Student: The target is a bacterial FecR domain-containing protein: MRLALWLAAAVLTATAGVSWAAETSPIAQIKKVTGQAAVLRSGDRRPARVGDMLFVKDVIETGPDGGIGIIFIDNTVFSAGPSSQIALDEFQFDSNDFRGAMLADMRQGTLAVVSGDIARSTPGAMKLRTPTAILGVRGTTFAVQVYGDH

The starting binder is a nanobody: QVQLQESGGGLVQPGGSLRLSCAASGFTFSIFAMGWFRQAPGKEREFVAASLLRVPFTNYADSVKGRFTISTDNAKNTVYLQMNSLNSGDTAVYYCAASTSGIIDLGNEDSYRYWGQGTQVTVSS

Modelled complex:
């Protein structure tokens, strides 16, 4: 006997899956770009531009003549020098009591930091990870250099 | 022999200007940062200004912001301090300092391993 075709259905236009927009809150903004600089997000590499918002898990990359300046929502300032690769692994900040945590992973290059409200309010809450150590940021103005491999 | 040599100190009237220089020689490792500290008679040595050598990243003591400018010549391993609008509170021996460490607190003298002998700056009418 003939099939009943159930056309009831079927719009499972398989949307690109359920995208969780959990990372829609920016943690920082790019304020300066020199030379070649890029942001890596979820496998996409895009040129860095002044005014671009940054999110947790973004990776900042600079070329041999590149530089990037970044201001976080807690007023921390990052200045990345040439040939840098820096991942923004953790950022949590409560503007009411300035509690929070920040972890940046310096894989190579030069990073200069002006401390913001997280580091000033809670010593050791801002950390820089390098291939050899995790450094708690102390004081108001720090710089770290991690040599790259050839 | 590792050496930091300051120059450019002297006597100047209030409101005047001086330019200090510090040349580094004898280093076998790259210099990461250079800076200036000063010590007035009877006082602790205090931070003035510092810069990374290859990256234009600077730090200034609050008492000199807007009046002093640090600059670098990486090809010569040299740091300069342009001092404008000098007053009697700027009278001190000025010391050049350098670090080859890849980790530095720019305003903390303990971050700097290498030091010059100092140059006298005197602001007097």
């Amino acid at each position: 006997m003939r099939l009943a075709l159930w056309l009831a259905a079927a719009v499972l236009t398989a949307t690109a899956g359920v995208s969780w927009a959990a990372e829609t809150s920016p943690i920082a903004q790019i304020k300066k770009v020199t030379g070649q600089a890029a942001v890596l997000r979820s496998g996409d590499r895009r040129p860095a531009r002044v005014g671009d918002m940054l999110f947790v898990k973004d990776v900042i990359e600079t070329g041999p003549d590149g530089g990037i300046g970044i201001i976080f929502i807690d007023n921390t300032v990052f200045s990345a020098g040439p040939s840098s690769q820096i991942a923004l692994d953790e950022f949590q900040f409560d503007s009411n009591d300035f509690r929070g945590a920040m972890l940046a992973d310096m894989r190579q290059g030069t990073l200069a930091v002006v401390s913001g409200d997280i580091a000033r309010s809670t010593p050791g809450a801002m950390k820089l990870r390098t291939p050899t150590a995790i450094l708690g940021v102390r004081g108001t103005t720090f710089a770290v250099q991690v040599y790259g491999d050839h | 022999q590792v050496q930091l040599q300051e120059s450019g100190g002297g006597l100047v009237q209030p409101g005047g200007s001086l330019r200090l220089s510090c040349a580094a020689s004898g280093f076998t490792f790259s210099i990461f940062a250079m800076g200036w500290f000063r010590q007035a008679p009877g006082k602790e040595r205090e931070f003035v200004a510092a810069s990374l050598l290859r990256v234009p990243f600077t730090n200034y003591a609050d008492s000199v912001k807007g009046r002093f400018t640090i600059s670098t010549d990486n090809a010569k391993n040299t740091v300069y301090l342009q001092m404008n609008s000098l007053n009697s509170g700027d009278t001190a021996v000025y010391y050049c300092a350098a670090s080859t460490s890849g980790i530095i607190d720019l305003g903390n003298e303990d971050s700097y391993r290498y030091w010059g002998q100092g140059t006298q700056v005197t602001v007097s009418s």

Where do they meet?

Tutor: Mainly along target strand T141 to V146, with S79, T110, A112 and L135 nearby. The binder's CDR3 pairs with that strand through backbone hydrogen bonds from G102, I104 and L106, while CDR1 and CDR2 add side-chain packing. Numbering is sequential along each chain, not by an antibody scheme. Every structure and binding outcome here is computed, not measured.

Student: Give a verdict on I103L in CDR3: tighter, looser or the same?

Tutor: About the same, by prediction. Isoleucine touches target L135 and V144; leucine, equally hydrophobic but differently branched, keeps only L135, at no evident cost. The starting sequence remains the working design.

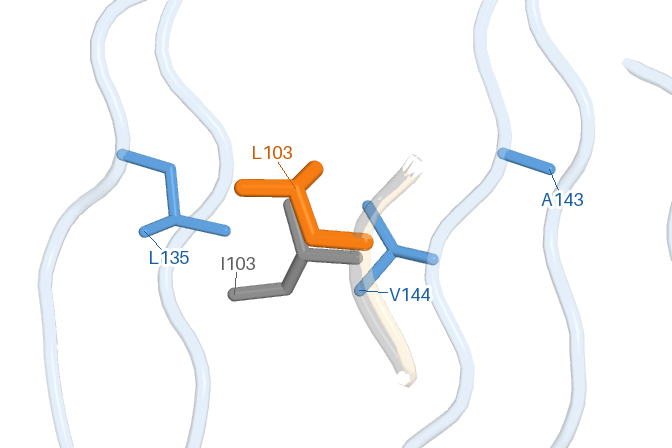
I103L near target L135 and V144, with the old side chain gray, the new one orange and target residues blue. Only one of the repeated predictions is pictured each time, with dashes for its possible hydrogen bonds; a bond that most other predictions lack is treated as absent in the text.

Student: After L52I+L106G, does the nanobody bind more or less avidly?

Tutor: Far less avidly, the prediction says. In CDR2, I52 still meets target A143. G106 keeps the backbone bond to target T141 but has no side chain to pack there. Lost packing and a floppier loop could explain it, though either replacement may be responsible.

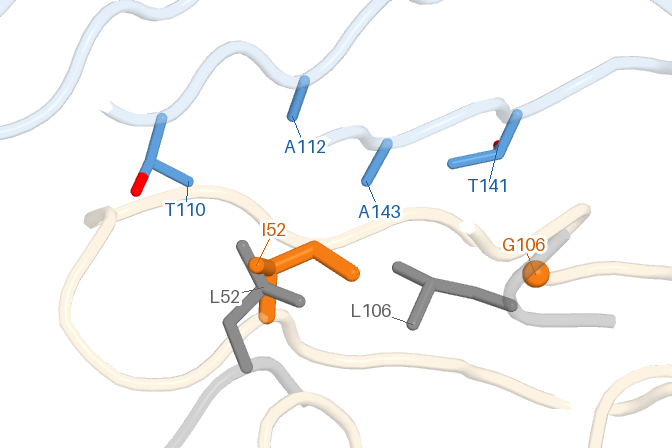
L52I+L106G beside target T141 and A143.

Student: How does S30N+I103Y compare with the working design?

Tutor: It outperforms it in predicted affinity, and both replacements are carried forward. CDR1 position 30 makes no steady contact either way. Y103 keeps target L135 and V144 and adds F142, which binder L106 now touches too. An aromatic ring plausibly suits this hydrophobic patch, but its effect isn't isolated.

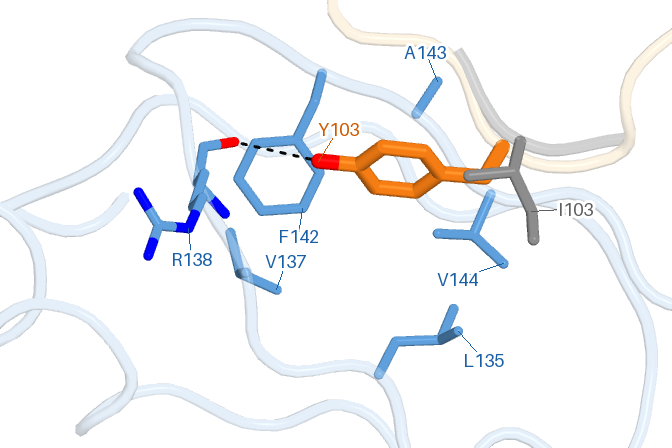
I103Y with target L135, F142 and V144.

Student: Can L106I out-bind the working design?

Tutor: No, it ties in the prediction, so leucine stays. Isoleucine preserves the backbone bond and target F142 contact and adds packing on T141. These similarly sized hydrophobes seem interchangeable here.

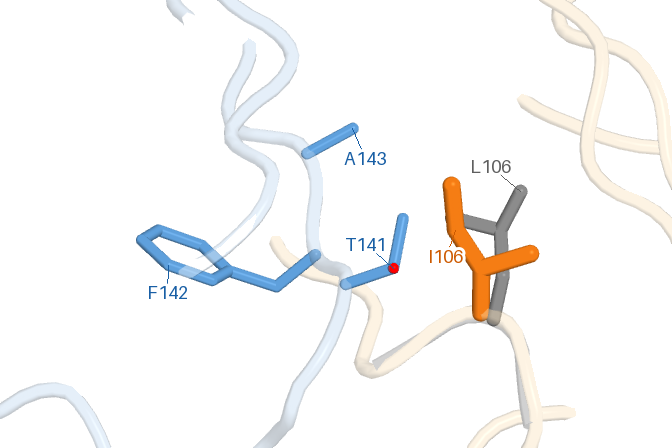
L106I against target T141, F142 and A143.

Student: Assess whether F32Y+F57L damages binding.

Tutor: It does; predicted binding suffers badly. In CDR1, F32 rests on target T110 and A143 through Q145; in CDR2, F57 covers target A112, V114 and T141. One gains a hydroxyl and the other loses its ring, but the variant has no reliable placement, so contacts can't show which matters.

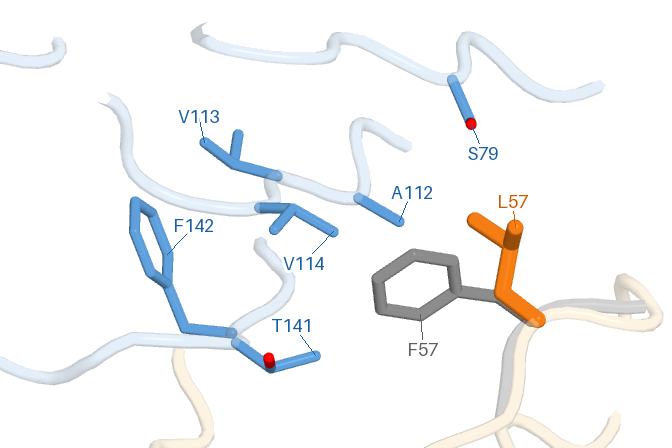
F57L, laid onto the earlier design's pose, near target A112, V114 and T141.

Student: Does G107L retain less affinity than the working design?

Tutor: No, its predicted affinity is about equal. This CDR3 glycine only grazes target T141, and leucine merely brushes T140 and T141. The position seems peripheral, and glycine stays.

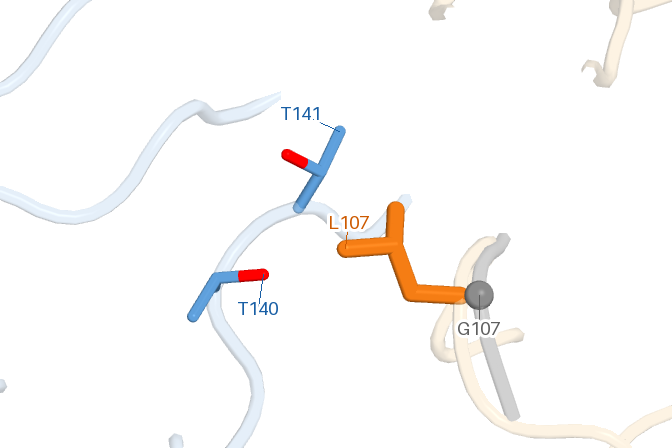
G107L beside target T140 and T141.

Student: What's the verdict on F32H+G102L?

Tutor: Looser, as modelled. The smaller, more polar H32 gives up target T110, A143 and V144, keeping Q145 and hydrogen-bonding to Y147. L102 retains its backbone bond and packs on Q145 and Y147, while binder I104 loses its packing on A143. The new contacts apparently don't repay those lost.

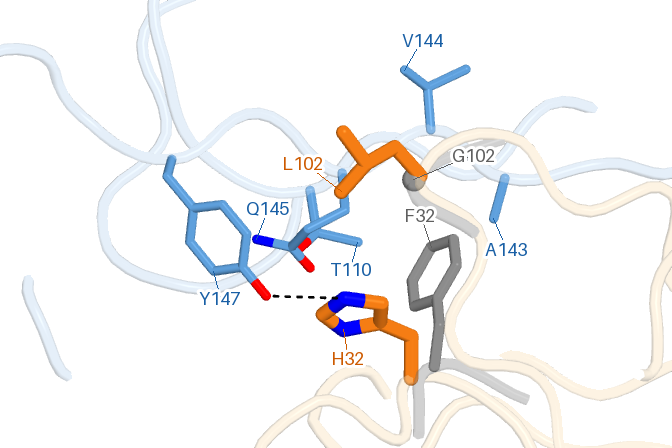
F32H+G102L near target A143, Q145 and Y147.

Student: After G102F+I104D, is binding more or less avid?

Tutor: Predicted binding is much less avid. Both positions pair with the target strand, at Q145 and A143 respectively, and the variant finds no dependable pose. A charge facing A143's methyl group could be costly, as could a bulky ring at 102; the two can't be separated.

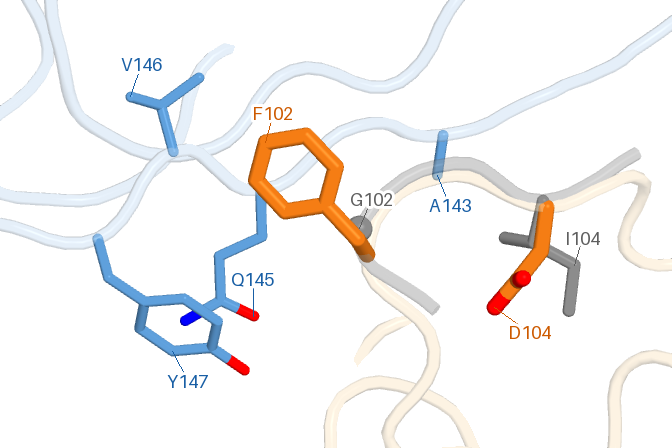
G102F+I104D alongside target A143 and Q145.

Student: How does L52I+L106E compare in affinity?

Tutor: It falls far short in the prediction. I52 still touches target A143. E106 keeps its backbone bond but loses target F142, a poor partner for a carboxylate. Still, both steep drops involving position 106 also include L52I, which could be to blame.

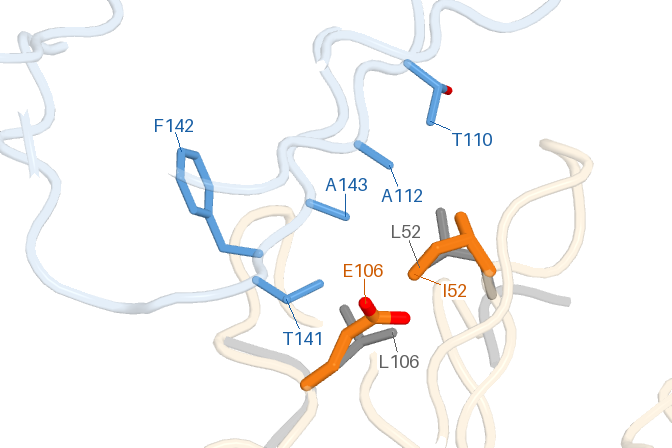
L52I+L106E near target T141, F142 and A143.

Student: Can F57Y+G102N out-bind the working design?

Tutor: No, the computed result is a tie, and neither is kept. Y57 remains aromatic, holding target A112 and T141 while trading V114 for S79. N102 adds packing and a hydrogen bond at target Q145, but binder L106 shifts from F142 to A143. Gains and losses may cancel.

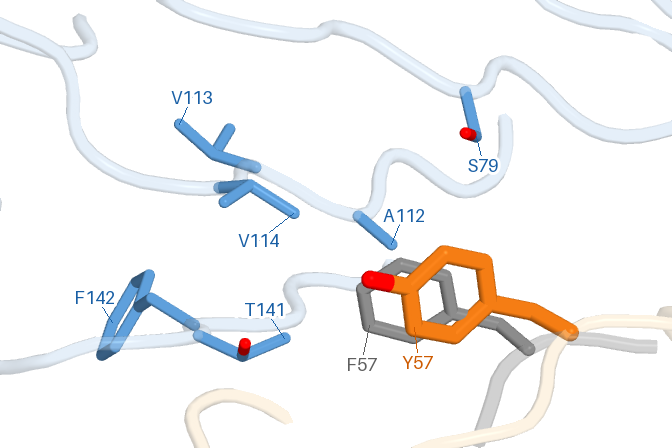
F57Y near target S79, A112 and T141.

Student: Does F57I damage binding?

Tutor: It does; predicted binding suffers. Isoleucine keeps target A112 and reaches S79 but loses V114 and T141, and binder L106 slips off F142. Hydrophobicity alone seems insufficient; a broad ring probably covers this surface better.

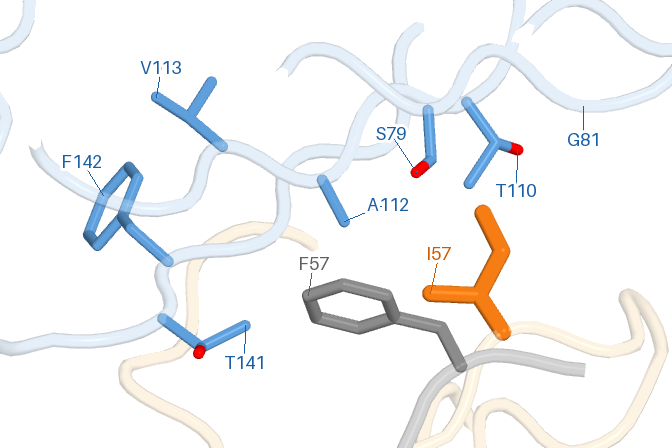
F57I near target S79, A112 and T141.

Student: Does N59R+G102R retain less affinity?

Tutor: Yes, it is predicted to retain less. In CDR2, R59 keeps asparagine's contact with target T141 and adds a hydrogen bond to T140. R102 keeps its backbone bond and reaches Y147, while binder I104 loses its packing on A143. The contacts don't clearly explain the decline, though neither arginine finds a salt bridge.

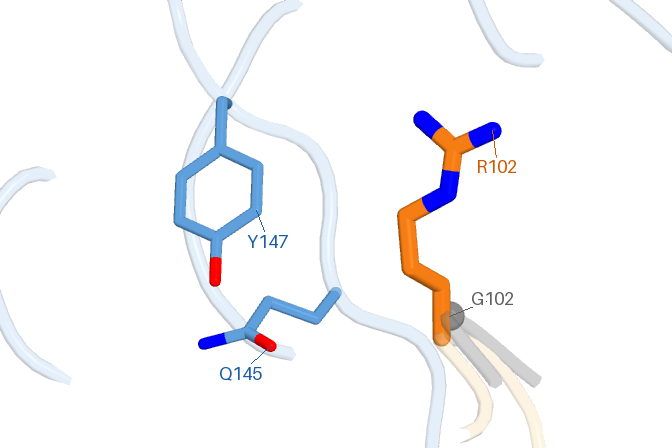
G102R beside target Q145 and Y147.

Student: And G102Q+I104V: tighter, looser or the same?

Tutor: Tighter in the prediction, and both join the working design. Q102 keeps glycine's backbone bond, packs on target Q145 and adds a hydrogen bond to its backbone. The smaller V104 still pairs with A143, though with less packing. Glutamine's reach and valine's liking for strands may each help.

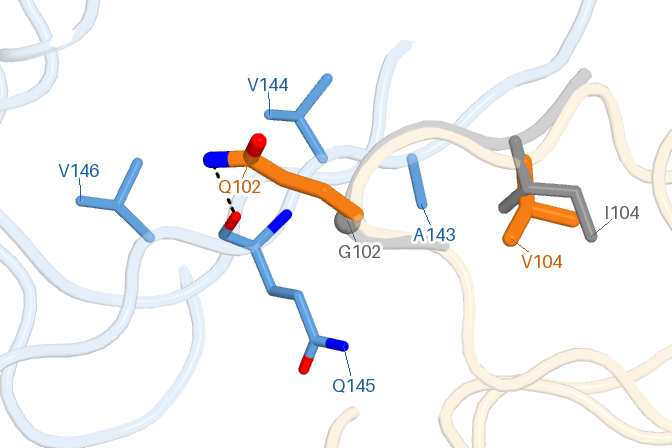
G102Q+I104V along target A143 to V146.

Student: After L106F, does it bind more or less avidly?

Tutor: More avidly, the model suggests, so F106 is carried forward. Leucine packs on target F142; the ring spans T141, F142 and A143 with the backbone bond intact. CDR2 resettles too: F57 leaves target V114 and T141 for S79 and A80, and V55 meets P82. Broader coverage of the strand probably underlies the gain.

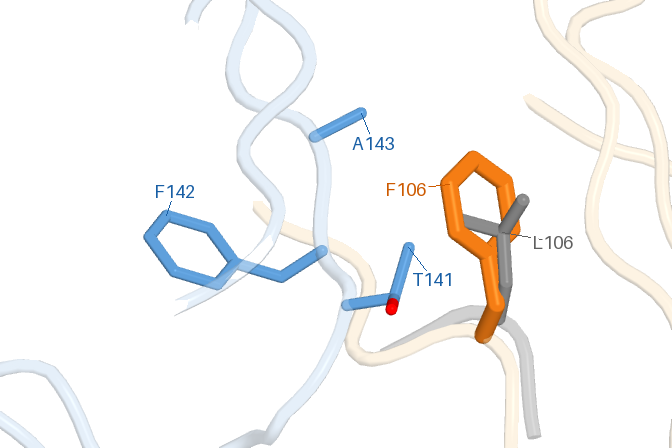
L106F against target T141, F142 and A143.

Student: How does F32T compare with the working design?

Tutor: It falls short in predicted affinity. Threonine makes a backbone hydrogen bond to target Q145 but loses the ring's packing on T110 and A143 through Q145. Binder V104 also stops packing on A143. Threonine seems too small to fill this space.

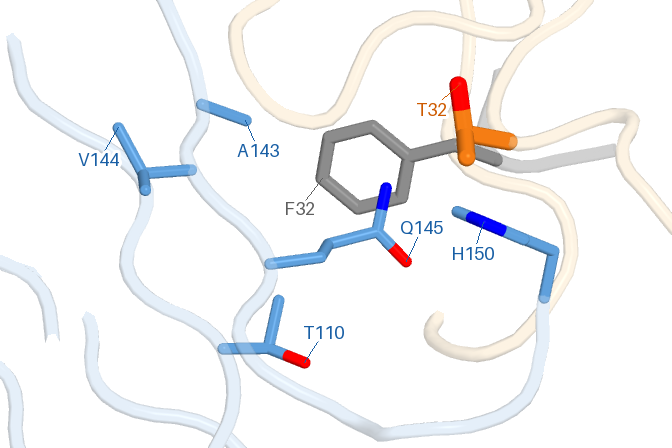
F32T near target T110, A143 and Q145.

Student: Can F32A+F57W out-bind the working design?

Tutor: No, it is predicted to fall far short. W57 keeps phenylalanine's contacts with target S79, A80, G81, T110 and A112, adding L111. A32 has only a backbone bond to Q145, and binder Q102 loses its extra hydrogen bond. Losing the ring at 32 is the likelier cause, though tryptophan isn't cleared.

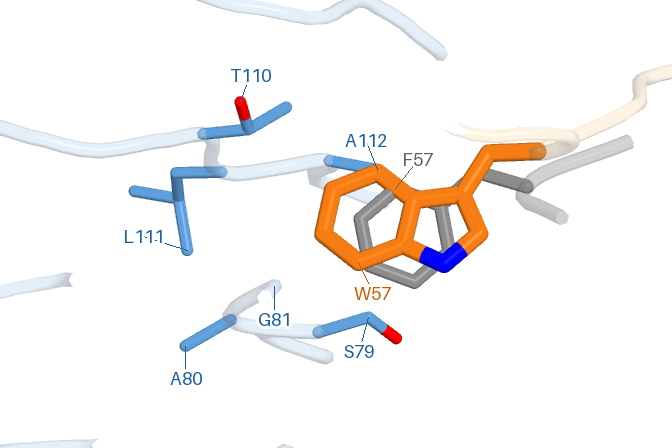
F57W over target S79, A80, T110 and A112.

Student: Assess whether N30M+F32W damages binding.

Tutor: It does, severely, in the prediction. M30 merely skims target Y147, where asparagine has no lasting contact. W32 touches Q145 and Y147 but abandons T110, A143 and V144. The larger ring may not fit where phenylalanine sits.

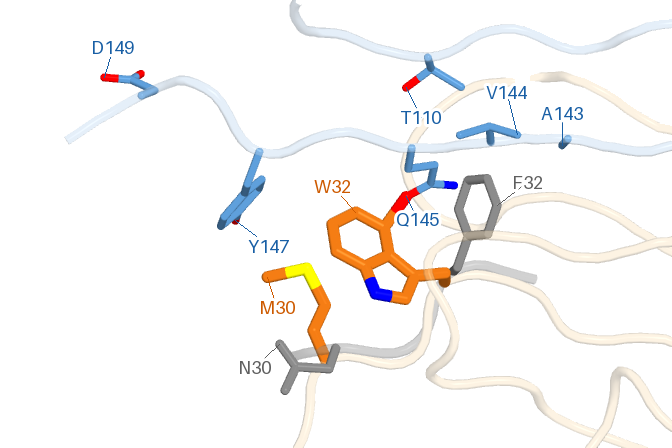
N30M+F32W near target Q145 and Y147.

Student: Does F57T retain less affinity?

Tutor: Yes, far less, by prediction. The ring's spread across target S79 to G81, T110 and A112 shrinks to a faint touch on A112. Small, polar threonine apparently covers too little.

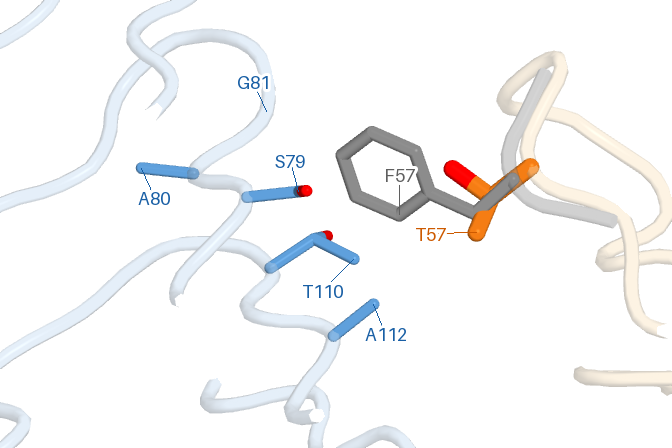
F57T near target S79, T110 and A112.

Student: Which design is best overall?

Tutor: The one with S30N+G102Q+I103Y+I104V+L106F, predicted to bind far better than the start, with a confidently modelled interface: QVQLQESGGGLVQPGGSLRLSCAASGFTFNIFAMGWFRQAPGKEREFVAASLLRVPFTNYADSVKGRFTISTDNAKNTVYLQMNSLNSGDTAVYYCAASTSQYVDFGNEDSYRYWGQGTQVTVSS

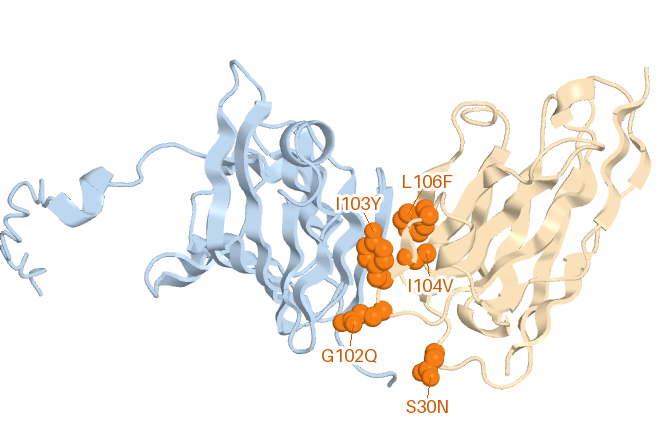
The final complex, with the target pale blue, the binder pale orange and side chains differing from the start as orange spheres.

Student: What does this target want from a binder?

Tutor: The predictions favor backbone pairing from binder 102, 104 and 106 to target Q145, A143 and T141, surrounded by aromatic packing. They favor phenylalanine at 32 over target T110 and A143 through Q145, at 57 over S79 to G81, T110 and A112, and at 106 along T141 to A143. Tyrosine at 57 also looks tolerable.

With evidence only from paired replacements, they favor glutamine at 102, tyrosine at 103 against target F142 and V144, and a branched hydrophobe at 104.

They argue against shrinking 32 or 57. Less certainly, they disfavor other rings at 32, acids at 104 or 106, glycine at 106, isoleucine at 52, arginines at 59 and 102, and trading the central packing for contacts with target Y147.